The starting design was a helical minibinder of 76 residues directed at YigI, a medium/long-chain acyl-CoA thioesterase from Gammaproteobacteria. All structures and effects described here were computed, and none rests on a binding measurement.

Target sequence: MSDLHPALAAFSAQRSSAFTALVGIEFTAIERGQCTLRLAIEDKHFNSTGRAHGGVVFTLLDSAMGAAAFSVLEPHEVTATIECKINYTRAVTGGELECTGKVMHAGTRTIVVDGEVWQDGALVAKCLGTFARI

Starting binder sequence: SNYTPEEIQEIADALRRLARDNAGDRNFARAARDLARAVERGELTDADLQMVLRELGQMDDPEVRRVARRIIERLQ

Modelled complex:
């Protein structure tokens, strides 16, 4: 179940905000309560110090965690980020990132989601977030 | 598969409705049509179809939402 059918992946990418598409985020696995994304770091992602902008890593986390929260919603519900606290543990200078979002608790009004970004077996960032059910 | 042939066609029809109603967004419309075709061909797993239904349930189009909601509720 880790790979989406190509047509579903393409449709889901178009459903993503224009911003996530601009960043170049790729969905690699979607399950109930869990989402895995990948991002290949390109020149557009770098800040002036030769490291990827922290906002790139945050976008990856927000996207994965939001998709995970979305996957447990009822059909009529939407979700919005209430808070997302990120701790960056490693600078990114190139290569590929993998991000997972995983629902920890699906409450009646909120969903708590765990997020991690990894590169080559090393933790890059960790996030815990809360999403509204609307 | 847990989905009836009628439900498969309803999912495909909802996707084609999205393509028609959003023809000005060429990439979205093409992706919706391609997904509808894959659905009709039986190319999606039940897990993939569940994701399709959840995405359809979040669309602005109330007809698309109703189709998705009805099928999801039957399966739960």
């Amino acid at each position: 179940m880790s790979d989406l059918h190509p047509a579903l992946a393409a449709f889901s990418a178009q459903r993503s905000s224009a911003f996530t598409a601009l960043v170049g985020i790729e969905f690699t696995a979607i399950e109930r309560g869990q989402c895995t994304l990948r991002l290949a770091i390109e020149d557009k992602h770098f800040n002036s110090t030769g490291r990827a902008h922290g906002g790139v890593v945050f976008t990856l986390l927000d996207s994965a965690m939001g998709a995970a929260a979305f996957s447990v919603l009822e059909p009529h519900e939407v979700t919005a980020t209430i808070e997302c606290k990120i701790n960056y543990t490693r600078a990114v200078t190139g290569g590929e990132l993998e991000c997972t979002g995983k629902v920890m608790h699906a409450g009646t009004r909120t969903i708590v989601v765990d997020g991690e970004v990894w590169q080559d077996g090393a933790l890059v960032a960790k996030c815990l977030g809360t999403f509204a059910r609307i | 598969s847990n989905y009836t042939p009628e439900e498969i066609q309803e999912i495909a029809d909802a996707l084609r409705r999205l393509a028609r109603d959003n023809a000005g967004d060429r990439n979205f419309a093409r992706a919706a049509r391609d997904l509808a075709r894959a659905v009709e061909r039986g190319e999606l797993t039940d897990a993939d179809l569940q994701m399709v239904l959840r995405e359809l349930g979040q669309m602005d189009d109330p007809e698309v939402r109703r189709v998705a909601r009805r099928i999801i509720e039957r399966l739960q």

The binder's first three helices surrounded F11 on the target's N-terminal helix. Binder L15, F28, A31, A32, L35, E55 and M59 all met this ring, while L35, D48, M51 and V52 covered target L8. Binder E43 hydrogen-bonded to target H5, and binder E55 formed a hydrogen bond with target S12 and a salt bridge with target R15. The third and fourth helices also reached the target segment from F70 to E77. Each mutant was compared with its parent, the best design up to that point.

G57F, in the binder's third helix, was predicted to be neutral. The glycine had only grazed target P75, whereas the phenylalanine rested against target H76. A ring on this probably exposed loop may bury too little surface to matter, and the starting design remained the parent.

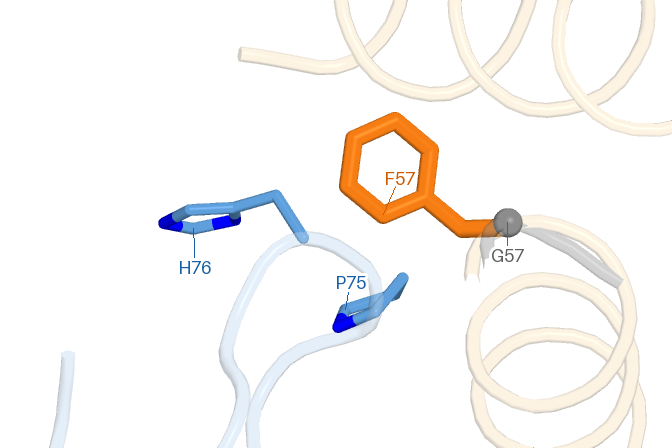
G57F beside target P75 and H76, with the old residue in gray, the new one in orange and target residues in blue. Only one of the repeated predictions is pictured each time, with dashes for its possible hydrogen bonds; only those that persist from model to model count as bonds in the text.

Together, N27D, A31Y and E55D were predicted to weaken binding, and they were discarded. The mutant could not be placed reliably on the target. In the parent, binder N27 had skirted target Q14, A31 had touched target F11, and E55 had bonded to target S12 and R15. Tyrosine may have crowded F11, or the shorter aspartate at 55 may have fallen short of its partners.

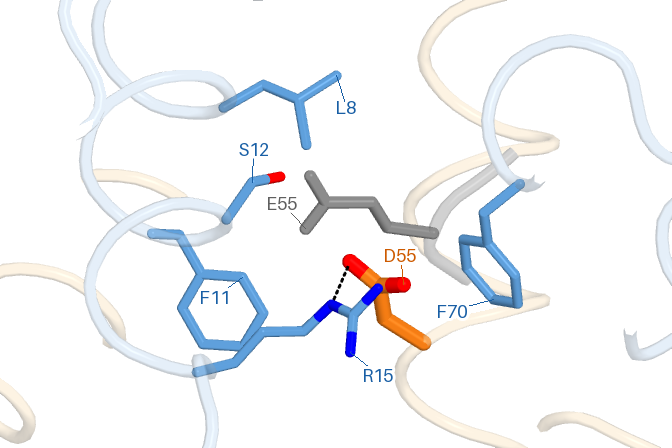
E55D with target L8, F11, S12, R15 and F70.

With Q50S and M51F in the third helix, predicted affinity rose. Binder Q50 had lacked a stable partner, but the serine lay against target P75. M51 had touched only target L8, whereas the phenylalanine spanned target L4, L8 and S71, and binder I72 additionally reached target H76. A broad, rigid ring plausibly filled the space beside the two leucines better than methionine, although neither mutation was tested alone. This mutant became the parent.

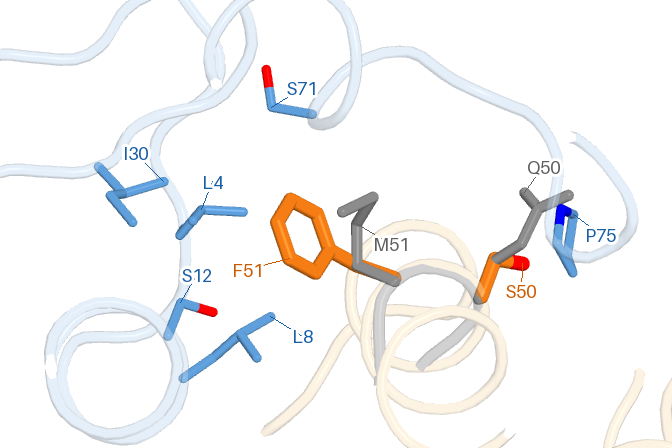
M51F and Q50S with target L4, L8, S71 and P75.

The combination of L15I, L35Y and I72L was predicted to be strongly deleterious, and the parent was retained. No dependable binding mode emerged. Binder L15 and L35 had both bordered target F11, with L35 also covering target A7 and L8, while I72 had met target P75 and H76. Altered branching at 15 or a bulky phenol at 35 could have disturbed the fit around F11.

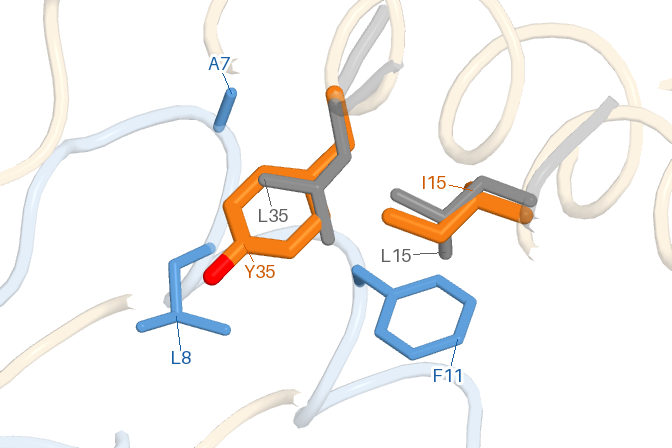
L35Y and L15I near target A7, L8 and F11.

Predicted affinity fell when A31V, A47Q and I72L were introduced, so none was kept. Valine at 31 extended the alanine's contact with target F11 to A10 and Q14, but binder F28 lost Q14. Position 47 traded a marginal contact with target R32 for equally marginal ones with I30 and E31, and leucine at 72 held target P75 but not H76. Binder D48 also lost its hydrogen bond to the target H5 backbone and its salt bridge to target R32, which now lay near the like-charged binder R54. These changes may have outweighed the added contacts.

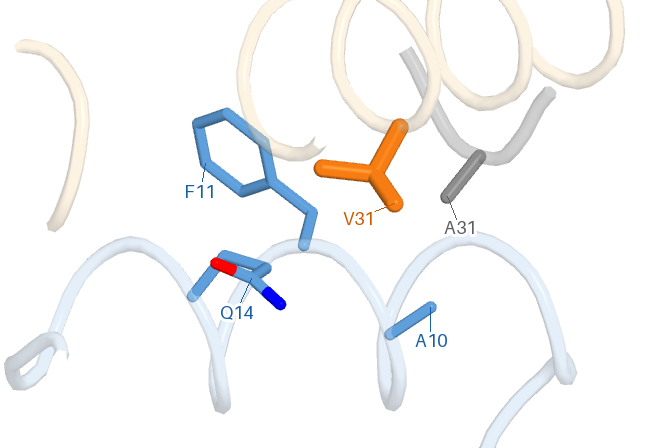
A31V with target A10, F11 and Q14.

D48I and R54I were predicted to weaken binding greatly and were dropped. Where this mutant sat was uncertain. In the parent, binder D48 had bonded to target H5 and R32, while R54 had hydrogen-bonded to the target F70 backbone and lain along L73, E74 and P75. Isoleucine can supply neither hydrogen bonds nor charge, so both ends of this stretch of the third helix presumably lost a polar anchor at once.

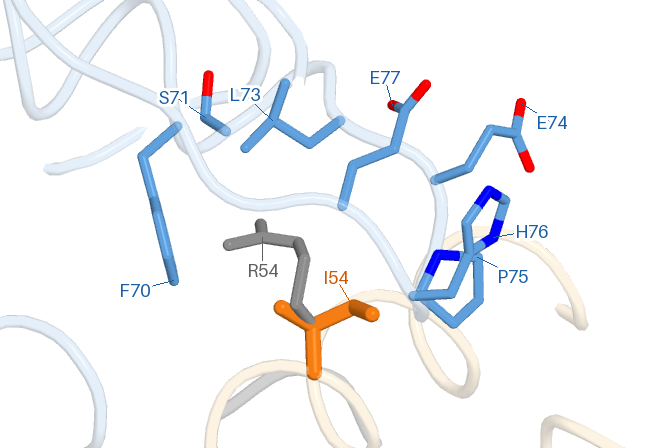
R54I beside the target segment from F70 to E77.

For the pair L35I and E43I, predicted affinity decreased sharply, leaving the parent in place. The complex was again poorly defined. Binder L35 had fitted against target A7, L8 and F11, and the loop residue E43 had hydrogen-bonded to target H5. Isoleucine cannot make that bond, and its branching close to the backbone may also suit the helical site at 35 less well than leucine.

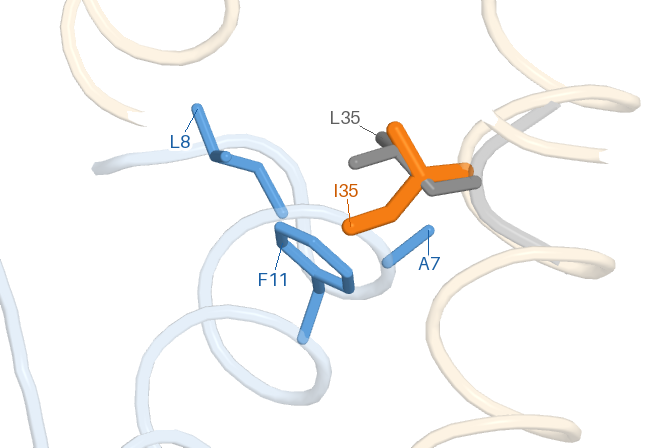
L35I near target A7, L8 and F11.

R54K alone was predicted to strengthen binding greatly. Whereas the arginine had hydrogen-bonded only to the backbone of target F70, the lysine bonded to those of F70, S71 and L73 and stayed against P75. Binder E55 also gained contact with target S12. The target helix ends here, and a compact ammonium group is well suited to capping the carbonyls exposed at such a turn, which may have contributed. The mutant was adopted as the parent.

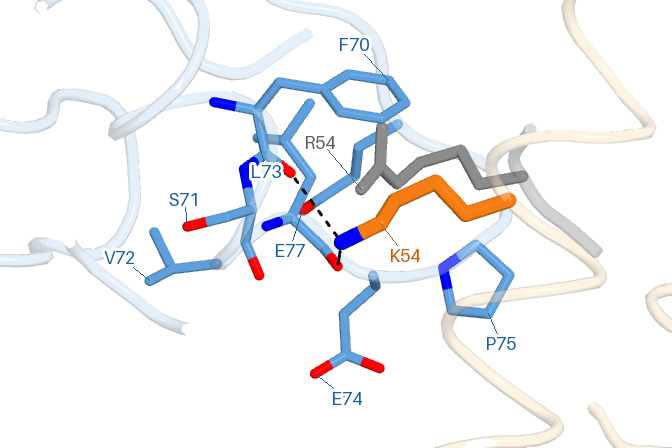
R54K with target F70, S71, L73, E74 and P75.

S50W brought a steep fall in predicted affinity and was not retained. The serine now only brushed target P75, and the tryptophan made fuller contact with it, but binder K54 lost its close contact with target L73. The indole may have displaced the neighbouring lysine, although so small a change in contacts does not fully explain the size of the effect.

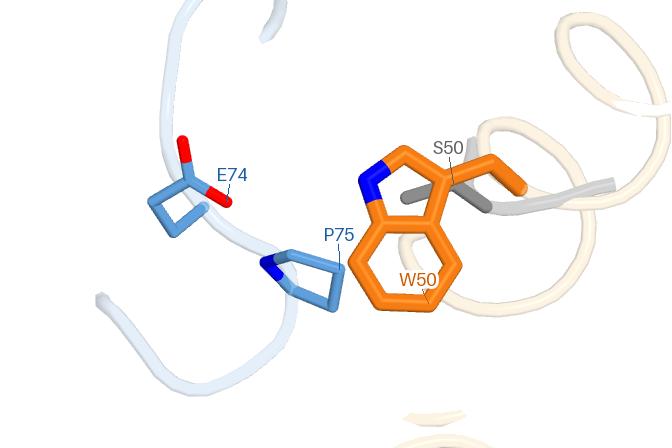
S50W beside target E74 and P75.

The triple mutation D34E, K54V and Q76R was predicted to be beneficial. The binder shifted on the target, and valine at 54 exchanged the lysine's backbone bonds for nonpolar contacts with target F27, I30 and F70. Binder A47, S50 and F51 gained target T28, A29 and E26, respectively, while D48 lost its bonds to target H5 and R32. Position 34 remained at the fringe of target A7, and position 76 gave up a hydrogen bond to target H76 for slight contact with target E31. A short hydrophobic residue at 54 may have let the third helix settle on the target strand, but its effect was not isolated. All three mutations passed into the new parent.

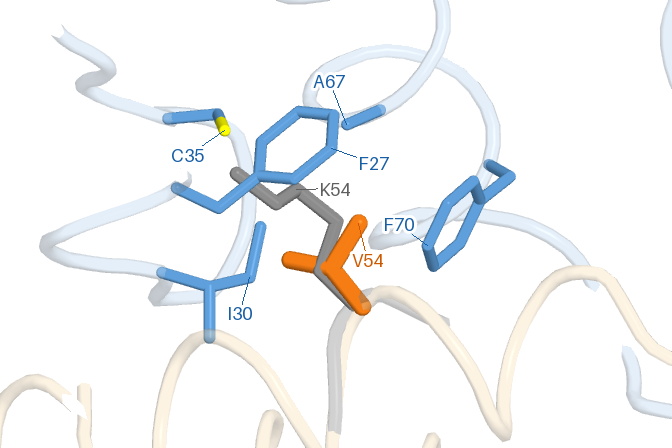
K54V with target F27, I30, C35, A67 and F70.

E34A, L35E and R66Q were together predicted to be highly deleterious and were set aside. The mutant had no well-defined position on the target. Binder E34 had been peripheral and R66 had leaned on target P75, whereas L35 had covered target A7, L8 and F11. A carboxylate in that hydrophobic cluster would be costly to desolvate, making L35E a likely contributor.

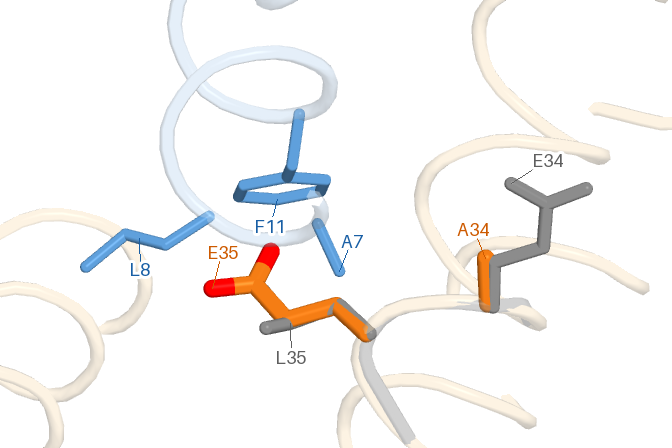
L35E and E34A near target A7, L8 and F11.

When V54R was combined with P62E and R69E, predicted affinity dropped markedly, and the parent stood. Arginine at 54 touched target F70 and P75 instead of F27 and I30. Neither glutamate found a stable partner. P62 had been marginal, but R69 had lain on target L73 and P75 and hydrogen-bonded to the backbones of E74 and E77, two acidic residues that might repel a glutamate. The binder shifted, restoring the bonds of D48 but losing target E26, T28 and A29.

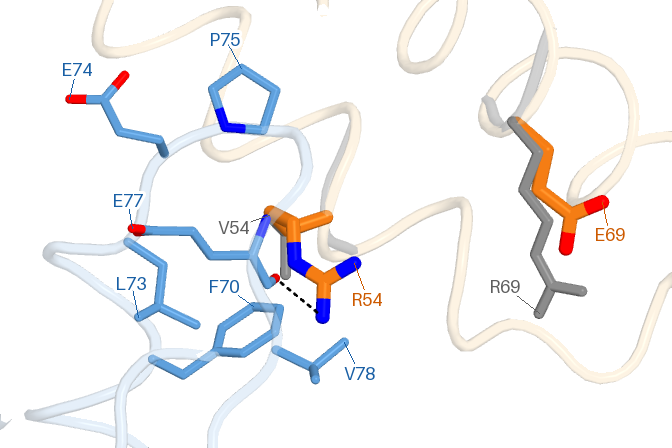
V54R and R69E with target F70, L73, E74, P75 and E77.

A47L with F51L was predicted to weaken binding severely, and neither was carried forward. No reliable complex was obtained. Binder A47 had sat against target T28, and F51 had linked target L4 and L8 to E26 and F27 on the strand. Leucine may have been too large for the first site, too small for the second, or both.

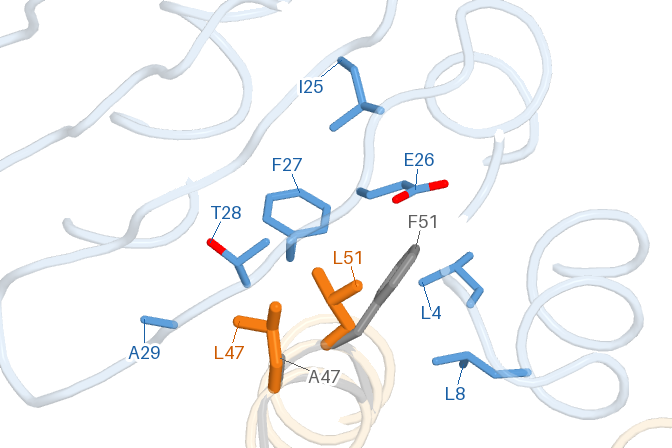
F51L and A47L with target L4, L8, E26, F27 and T28.

L75K, near the binder's C terminus, left predicted affinity essentially unchanged. The leucine had been at the edge of target I30 and E31. The lysine lay along E31 without forming a salt bridge, and binder R69 gained contact with target F70. This rim position appeared tolerant of charge, but the mutation was not adopted.

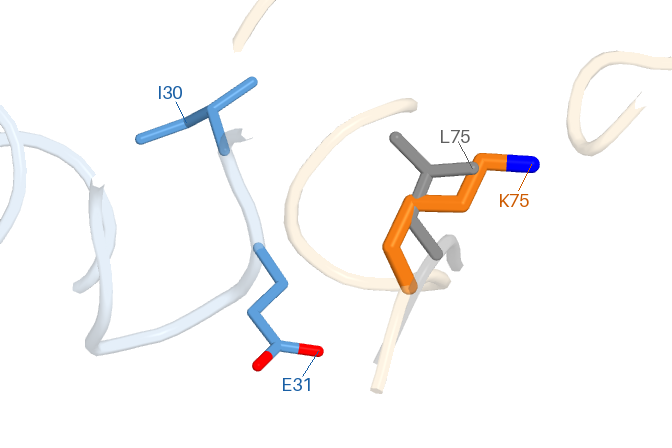
L75K beside target I30 and E31.

The single mutation A47F caused a large decrease in predicted affinity, so alanine was kept. The methyl group had rested on target T28, whereas the phenylalanine mutant could not be positioned with any certainty. The third helix probably approached the strand too closely here to admit a ring.

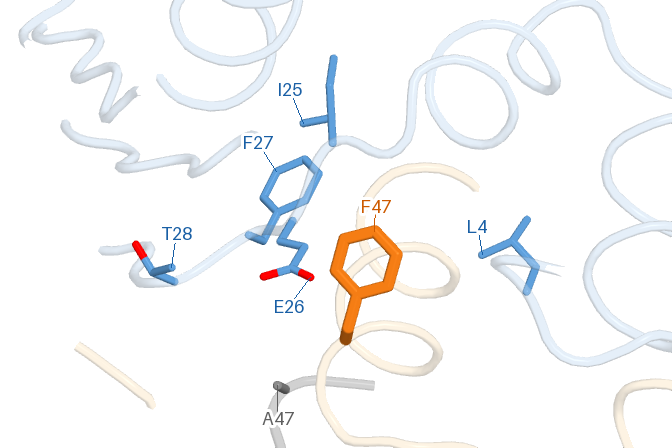
A47F with target L4, I25, E26, F27 and T28.

Combining A31N and L44G was predicted to be very deleterious, and the parent was unchanged. The binding mode became uncertain. Binder A31 had adjoined target F11, and L44 had rested on target H5. Asparagine would bring a larger, polar group up to the ring, while glycine would remove the histidine contact and could loosen the binder's loop.

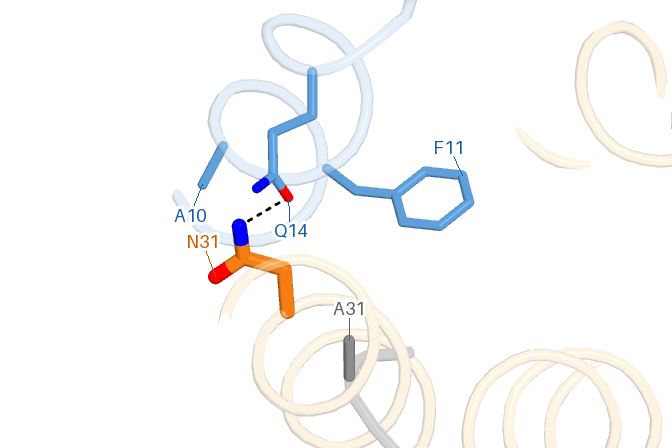
A31N with target A10, F11 and Q14.

Predicted affinity fell substantially with N27Y and I72K, which were both rejected. Like the asparagine, tyrosine at 27 scarcely reached target Q14. Binder I72 had covered target I30 and E31, but the lysine lay against target P75 and near the positive charge of target R32. The binder moved and lost its contacts with target E26, T28 and A29, suggesting that charge repulsion or the missing hydrophobic contact had unseated it from the strand.

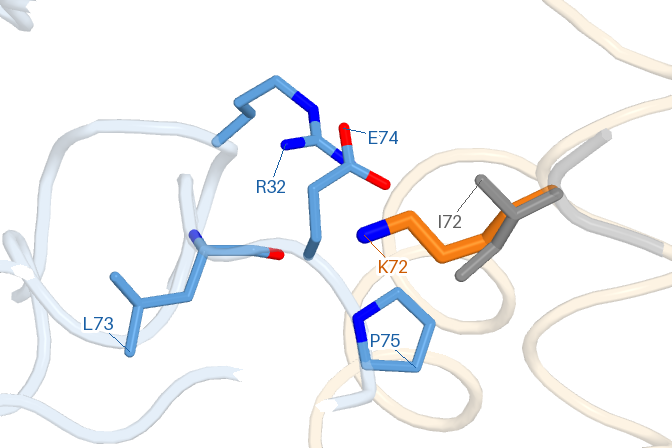
I72K with target R32, L73, E74 and P75.

S50D, V54R and E63D were jointly predicted to weaken binding considerably and were not kept. Position 63 had no lasting target contact with either side chain. As the binder shifted, position 50 moved from target A29 to P75, and arginine at 54 left target F27 and I30 to hydrogen-bond with the backbones of F70, S71 and L73. Binder D48 regained its bonds, but A47 and F51 lost the strand. The arginine matched the backbone bonds made earlier by lysine, so these bonds alone apparently did not ensure a favourable prediction.

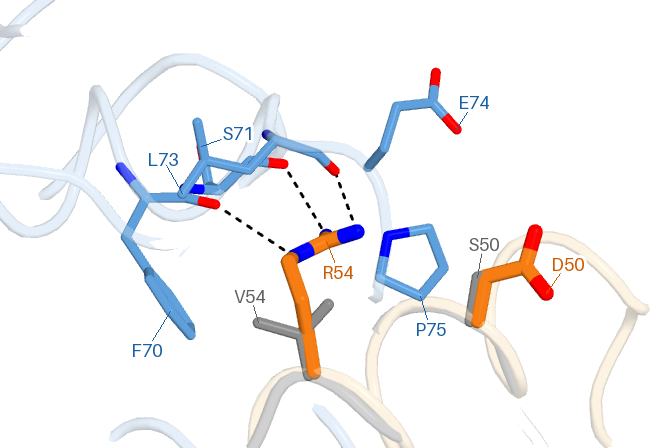
V54R and S50D with target F70, S71, L73, E74 and P75.

The best design overall differed from the start by D34E, Q50S, M51F, R54V and Q76R. Its predicted affinity was far higher, and its interface was modelled with confidence.

Final binder sequence: SNYTPEEIQEIADALRRLARDNAGDRNFARAARELARAVERGELTDADLSFVLVELGQMDDPEVRRVARRIIERLR

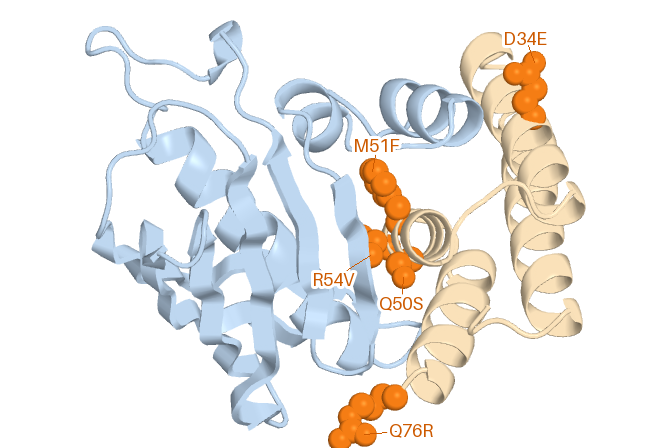
The final complex, with the target in pale blue, the binder in pale orange and the side chains that differ from the start as orange spheres.

Taken together, the predictions favoured a close hydrophobic enclosure of target L8 and F11, built from binder L15, F28, L35, V52 and M59 with alanines at 31 and 32. Binder E43 and L44 engaged target H5, and E55 paired with target S12 and R15. Along the target strand from E26 to I30, the preferred third helix carried small residues at 47 and 50, an aromatic ring at 51 and valine at 54, although lysine had served well there in the earlier orientation. In the fourth helix, I72 covered target I30, R69 bonded to the backbones of target E74 and E77, and E73 formed a salt bridge with target R32. Added contacts at rim positions 57 and 75 brought no predicted gain. The clearest thing to avoid was a bulky ring at 47 or 50. Evidence from combined mutations also argued against enlarging A31, replacing L35, restoring arginine at 54, reversing the charge at 69, or placing a positive charge at 72 near target R32.